# Nanobody mutants against UPF0102 protein H7097_01055

The target was the bacterial UPF0102 protein H7097_01055: MTTFTIGRQAEKVAAEYLRAKGYEILEQNYRTRFCEIDIIARKNKFLYFTEVKYRRSDAQGGGLEYITSKKLKQMAFAANTWLQERPAPRGYYLAAIEVGGSAFTVRNFIESLTI

The starting nanobody, numbered sequentially along its chain: QVQLQESGGGLVQAGGSLRLSCAASGSTLSLRSVGWYRQAPGKEREFVAGIRLLDFTNYADSVKGRFTISRDNAKNTVYLQMNSLKPEDTAVYYCAVLRFAGGNLEELDDDDYAYWGQGTQVTVSS

Modelled complex:
């Protein structure tokens, strides 16, 4: 699989995982000149701006623990950009899903990266 | 365990200034949404000011233009600079950390906060 195909499959699996957990997928692959968001989901009046990370390694954990302060600020910028043209939500989370291995398994879901 | 410690309260004359501090242990405030709230005797707790990631800020109308919220990442501390103080600003001031990254800080319920400080008294005399 190419890097593009791996990324698209990982995002597909992450979206299916979120739907199975009761999230509504509002948008995927939001992109502007300055920012991007892999998945935008809603559950219980909260929005979840979600980064999808693929790891080929079988090691569990660690993939989402590498999300740096810089990346969190980029995600917050993207979230606020998306929200500018929309009614304010009650609240929003910055989230992440790790997908891994040749079977594209969801290995970790962190619903709130800022806690 | 996350702990929040407010400081900087005290007695001040009307028209004066105070700077409140909210220092945290066990959590990195630069990555959190933080709010200041106040409660006068016999009144409900009310929102004062909030700061989110990327330093987006919100203020209650009653303090807008007089109060400024900020944070110092090196000290893991959020500040509330209070200028042009009035007797009606007299209250116990609390800092609180949200469960989520951001949102409409003025319309939140108590359950939307993960941690609260113990409060610091501000008294503004005529």

Every structure and effect reported here rests on a computer model's assessment of the interface, and none was measured.

## Leucine 54 to tyrosine and glycine 102 to tyrosine

In the starting design, Leu54 of CDR2 lay against the target's helical Lys73, Ala76 and Phe77, while Gly102 of CDR3 made a backbone hydrogen bond with target Tyr92. Changing both to tyrosine was computed to be strongly unfavorable. The mutant had no reliable pose. Either ring may have crowded the interface, but their effects could not be separated.

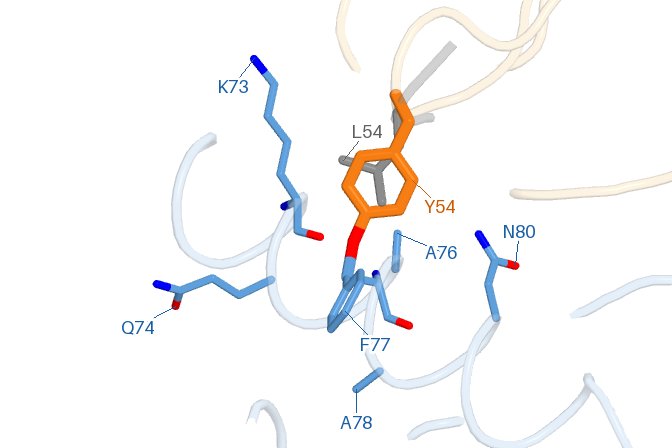
Leucine 54 to tyrosine near target Lys73, Ala76 and Phe77, with the old side chain gray, the new one orange and target residues blue. These views use one predicted model apiece and draw its polar contacts as dashes; the text counts only contacts that most of the models share.

## Arginine 52 to valine and phenylalanine 100 to aspartate

Arg52 of CDR2 only grazed target Asn80 and Tyr92, whereas Phe100 of CDR3 rested on target Phe46, Gly91 and Tyr93. This pair of changes was computed to be highly unfavorable, and the nanobody could not be placed with confidence. A carboxylate on an aromatic patch was a plausible cause, though the valine may have contributed.

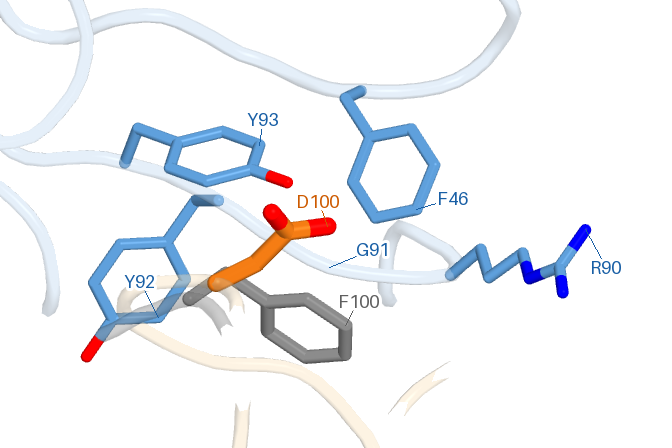
Phenylalanine 100 to aspartate, laid onto the earlier pose, near target Phe46, Gly91 and Tyr93.

## Phenylalanine 100 to proline

Phe100, with the same contacts, was next changed alone. Proline was computed to be strongly favorable, and this mutant became the current lead. Pro100 kept the packing on target Phe46 and Tyr93 but lost Gly91. Proline stacks well on aromatic rings and restricts the backbone, so it may have held CDR3 in shape for pairing with the target strand.

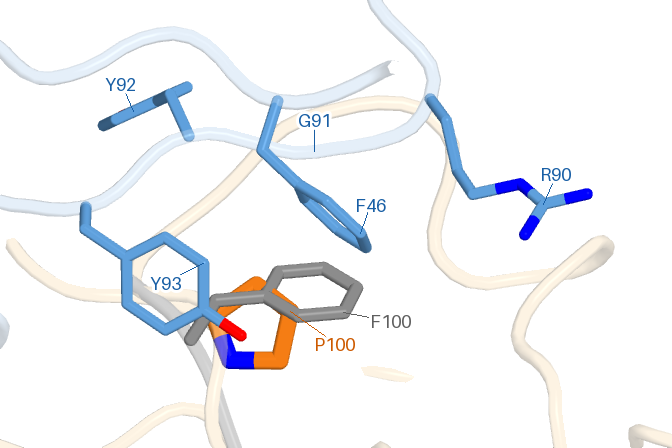
Phenylalanine 100 to proline near target Phe46, Gly91 and Tyr93.

## Serine 27 to aspartate

Ser27 of CDR1 brushed target Ile115. Aspartate here was computed to be neutral and was not kept. It made no persistent contact with the target, and the serine probably had little to lose in this lead.

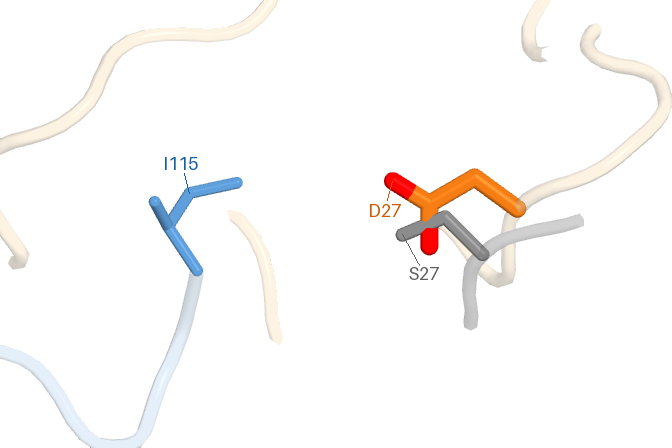
Serine 27 to aspartate near target Ile115.

## Leucine 31 to arginine

Leu31 of CDR1 sat against Ser69 and Leu72 on the target helix. The change to arginine was computed to be unfavorable. Arg31 only skimmed those residues and target Leu113 and Thr114, suggesting that a long, charged side chain was a poor substitute for compact nonpolar packing.

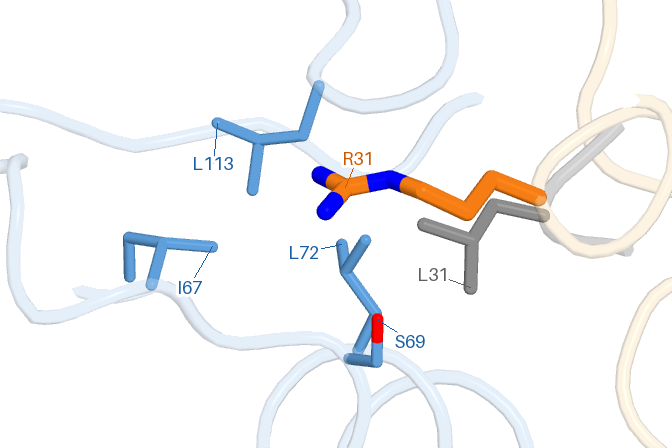
Leucine 31 to arginine near target Ser69, Leu72 and Leu113.

## Leucine 31 to tyrosine

Another mutant replaced the same leucine, on target Ser69 and Leu72, with tyrosine. This too was computed to be unfavorable. Tyr31 retained both contacts, and binder Asp109 gained packing on target Arg90, so the contacts did not explain the decline. The site may simply have suited leucine's size and shape better.

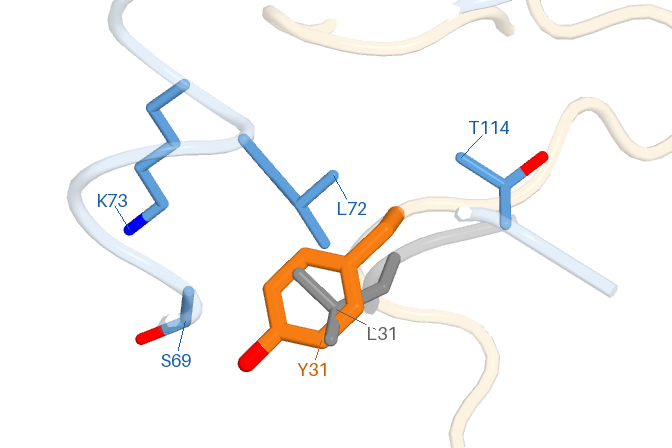
Leucine 31 to tyrosine near target Ser69, Leu72 and Lys73.

## Leucine 54 to serine

Binder Leu54 covered target Lys73, Ala76 and Phe77. Shortening it to serine was computed to be unfavorable. Ser54 still touched Ala76 and formed a hydrogen bond with target Asn80, but it lost Lys73 and Phe77. The polar bond apparently did not repay the loss of nonpolar contact.

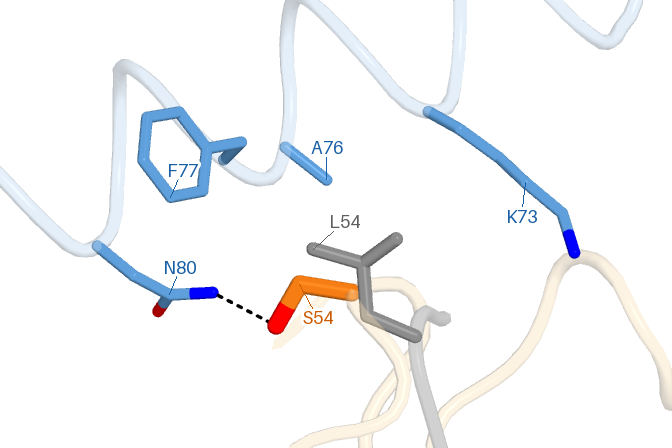
Leucine 54 to serine near target Lys73, Ala76, Phe77 and Asn80.

## Glycine 103 to serine

Gly103 of CDR3 passed lightly along the target from Pro89 to Tyr92. Serine in its place was computed to be strongly unfavorable, even though it hydrogen bonded to target Arg90, including its backbone. Glycine allows backbone angles and close approaches that other residues do not, and the loop may have needed that freedom.

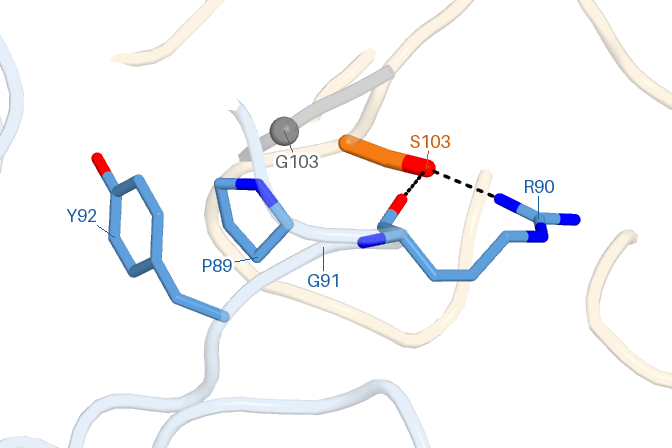
Glycine 103 to serine near target Pro89, Arg90, Gly91 and Tyr92.

## Glycine 103 to glutamate

The same glycine, lying loosely beside target Pro89 to Tyr92, was changed to glutamate. The computed effect was again highly unfavorable, this time with no dependable pose. An acid might have been expected to suit nearby target Arg90, but both substitutions pointed to a position with little tolerance for a side chain.

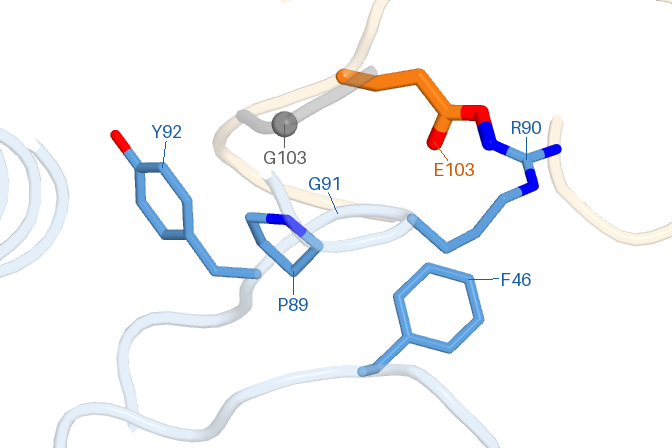
Glycine 103 to glutamate near target Phe46 and Pro89 to Tyr92.

## Arginine 99 to glycine

Arg99 of CDR3 made only glancing contact with target Tyr93, Ser112 and Thr114. Removing its side chain was computed to be strongly unfavorable. Gly99 stayed marginally in touch with Tyr93 and Ser112, a difference too small to explain the result. The arginine may have supported the loop's conformation.

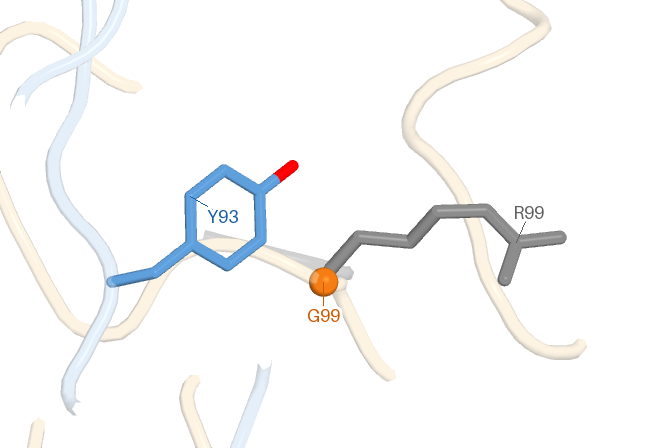
Arginine 99 to glycine near target Tyr93.

## Glutamate 107 to aspartate

Glu107 of CDR3 lay at the edge of contact with target Arg90. The shorter acid was computed to be neutral, so the current lead stood. Asp107 hydrogen bonded to Arg90 through its backbone, and binder Asp112 gained packing on target Phe46. With the charge preserved, side chain length seemed to matter little.

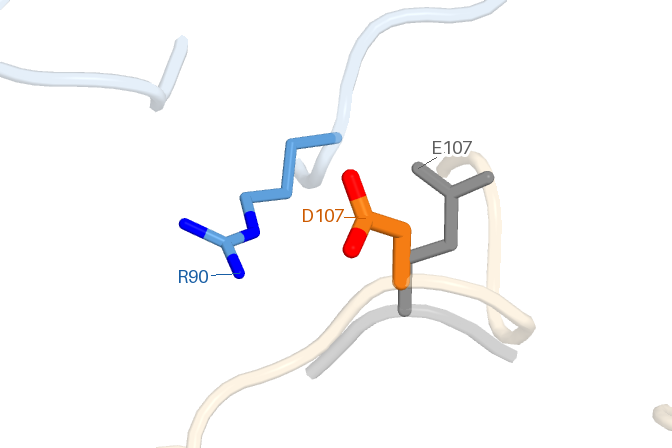
Glutamate 107 to aspartate near target Arg90.

## Arginine 99 to asparagine and glycine 102 to proline

Binder Arg99 grazed target Tyr93, Ser112 and Thr114, and binder Gly102 paired with the backbone of target Tyr92. Together the changes were computed to be highly unfavorable, leaving no credible pose. Proline lacks an amide hydrogen and could have disrupted the pairing, but losing Arg99 had already been costly by itself.

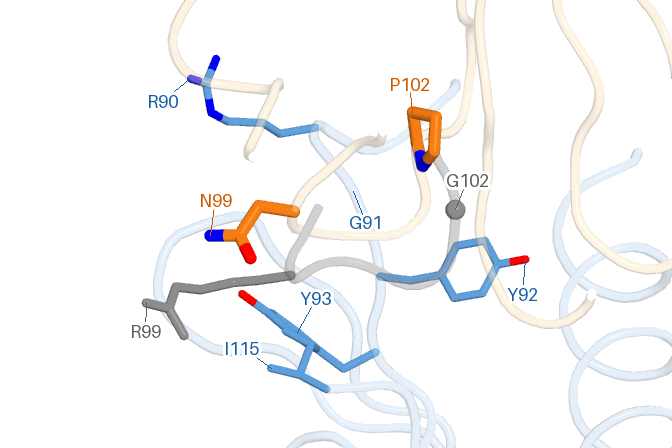
Arginine 99 to asparagine and glycine 102 to proline near target Arg90 to Tyr93 and Ile115.

## Leucine 53 to isoleucine and asparagine 104 to aspartate

Leu53 of CDR2 touched target Ala76, and Asn104 of CDR3 made backbone hydrogen bonds with target Pro89 and Arg90. The double mutant was computed to be favorable and became the current lead. Ile53 kept the Ala76 contact, while Asp104 only brushed Arg90. Binder Tyr113 newly packed on target Phe46 and Arg90 and hydrogen bonded to the Arg90 backbone. Added negative charge near that arginine may have helped, but neither change was tested alone.

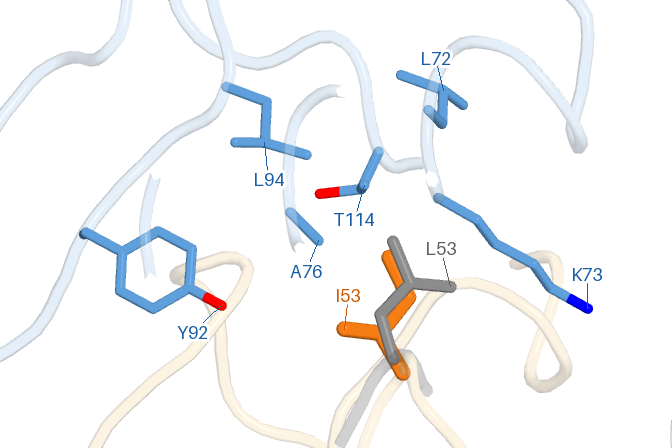
Leucine 53 to isoleucine near target Leu72, Ala76, Tyr92 and Leu94.

## Serine 27 to isoleucine and aspartate 104 to tyrosine

In the current lead, binder Ser27 hydrogen bonded to the backbone of target Ile115, and binder Asp104 lay lightly against target Arg90. Replacing both was computed to be unfavorable. Ile27 had no stable contact, and Tyr104 packed on target Ala88. Binder Leu31 gained target Lys73 and Ile115, but binder Thr28 lost its backbone bond to Ile115, and binder Arg32 lost target Thr114 and Ile115. The CDR1 rearrangement, the missing charge or both could have been responsible.

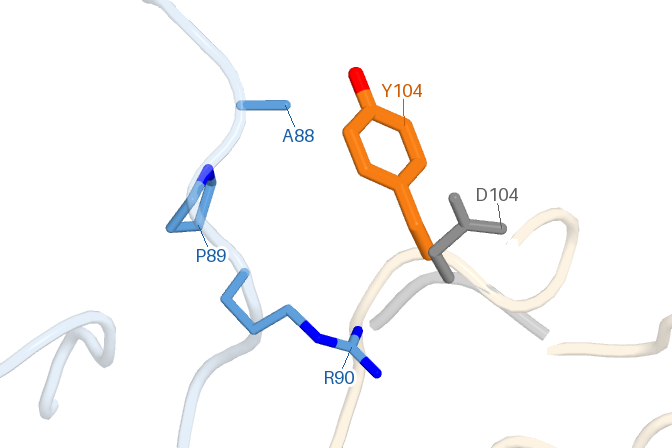
Aspartate 104 to tyrosine near target Ala88, Pro89 and Arg90.

## Serine 27 to alanine and tyrosine 113 to leucine

Binder Ser27 bonded to the backbone of target Ile115, while Tyr113 of CDR3 packed on target Phe46 and Arg90 and bonded to the Arg90 backbone. This combination was computed to be unfavorable. Ala27 only grazed Ile115, and Leu113 kept the packing without the hydrogen bond. Each change removed a hydroxyl, and either loss may have mattered.

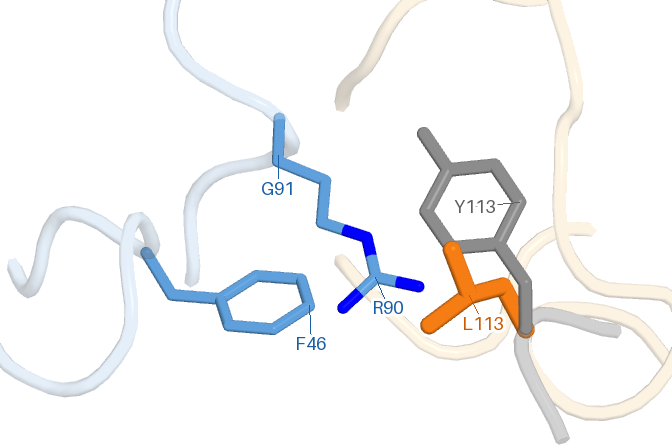
Tyrosine 113 to leucine near target Phe46, Arg90 and Gly91.

## Alanine 101 to valine

Ala101 of CDR3 paired with the backbone of target Tyr92 and nestled against Tyr92 and Leu94. Valine was computed to be unfavorable. It kept those interactions and added target Tyr93 and Thr114, and binder Leu31 also reached Thr114. More contact was thus no benefit, perhaps because the branched side chain strained a close fit.

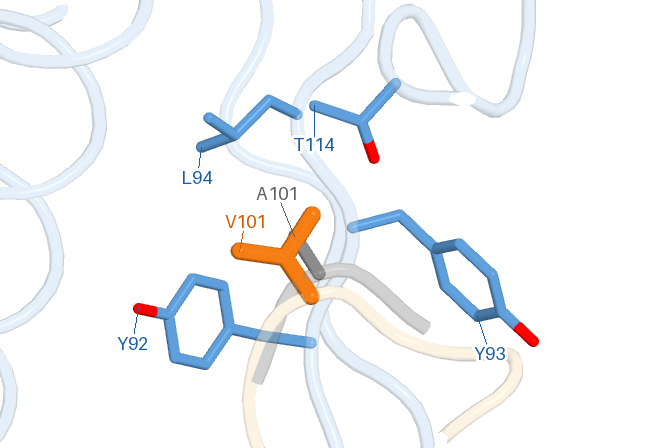
Alanine 101 to valine near target Tyr92, Tyr93, Leu94 and Thr114.

## Arginine 32 to lysine and aspartate 112 to glutamate

Arg32 of CDR1 packed on target Thr114 and Ile115, whereas Asp112 of CDR3 had no lasting target contact in this lead. These changes were computed to be favorable, and the mutant became the current lead. Lys32 kept only Ile115, while Glu112 packed on target Phe46 and formed a salt bridge with target Arg90.

Binder Leu31, Phe56 and Arg99 gained packing on target Lys73, Asn80 and Tyr93, respectively. Binder Thr28 lost its backbone bond to Ile115, and binder Tyr113 lost Phe46 and its bond to Arg90. Glutamate's longer reach was a plausible source of the gain, though the lysine's share was unknown.

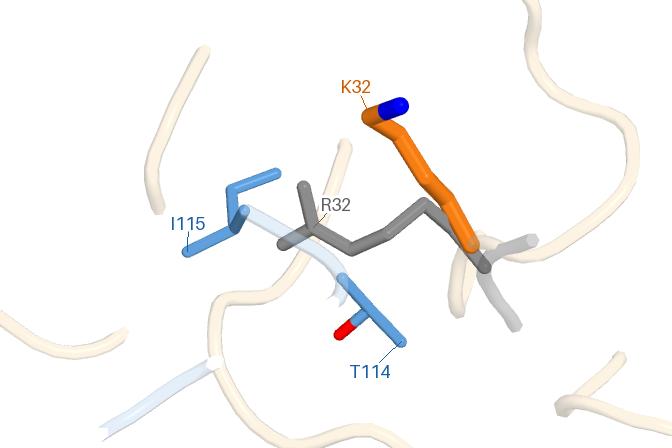
Arginine 32 to lysine near target Thr114 and Ile115.

## Arginine 99 to serine

Binder Arg99 now lay against target Tyr93 and Ile115. Serine there was computed to be strongly unfavorable. Ser99 hydrogen bonded to Tyr93, and binder Tyr113 gained packing on target Phe46 and Arg90. However, binder Lys32 lost Ile115, and binder Asp104 and Leu105 lost backbone bonds to target Pro89 and Arg90, respectively. These distant losses supported the inference that Arg99 helped organize CDR3.

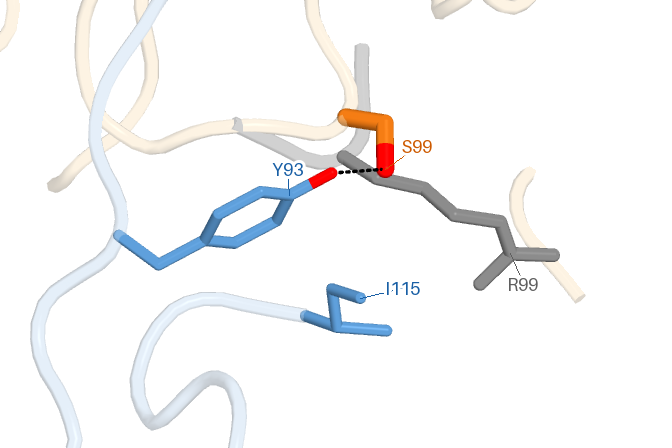
Arginine 99 to serine near target Tyr93 and Ile115.

## Lys32, Ile53, Pro100, Asp104 and Glu112 together

The best design carried these five changes. It had a confidently predicted interface and was computed to be far more favorable than the starting nanobody.

Its sequence was: QVQLQESGGGLVQAGGSLRLSCAASGSTLSLKSVGWYRQAPGKEREFVAGIRILDFTNYADSVKGRFTISRDNAKNTVYLQMNSLKPEDTAVYYCAVLRPAGGDLEELDDDEYAYWGQGTQVTVSS

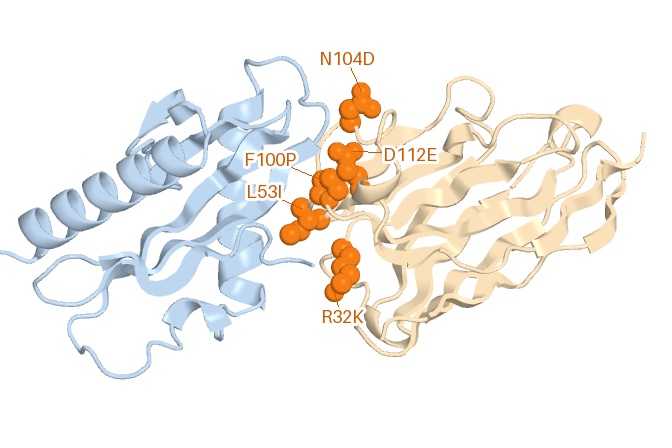
The whole complex, with the target pale blue, the binder pale orange and side chains that differ from the start as orange spheres.

The predictions favored a CDR3 that paired its backbone with target Pro89, Arg90 and Tyr92, using small residues at binder positions 101 to 103. Proline at binder position 100, against target Phe46 and Tyr93, gave the only gain traced to a single change. Binder Arg99 appeared essential despite its modest contacts. Target Arg90 was best served by acidic partners, with salt bridges from binder Asp109 and Glu112.

On the target helix, from Ser69 to Asn80, the predictions favored nonpolar packing: leucine at binder positions 31 and 54, alongside Ile53 and the untested Phe56. They argued against enlarging binder Ala101, adding a side chain at Gly103, shortening Arg99, putting arginine or tyrosine at Leu31, or trading the packing of Leu54 for a hydrogen bond.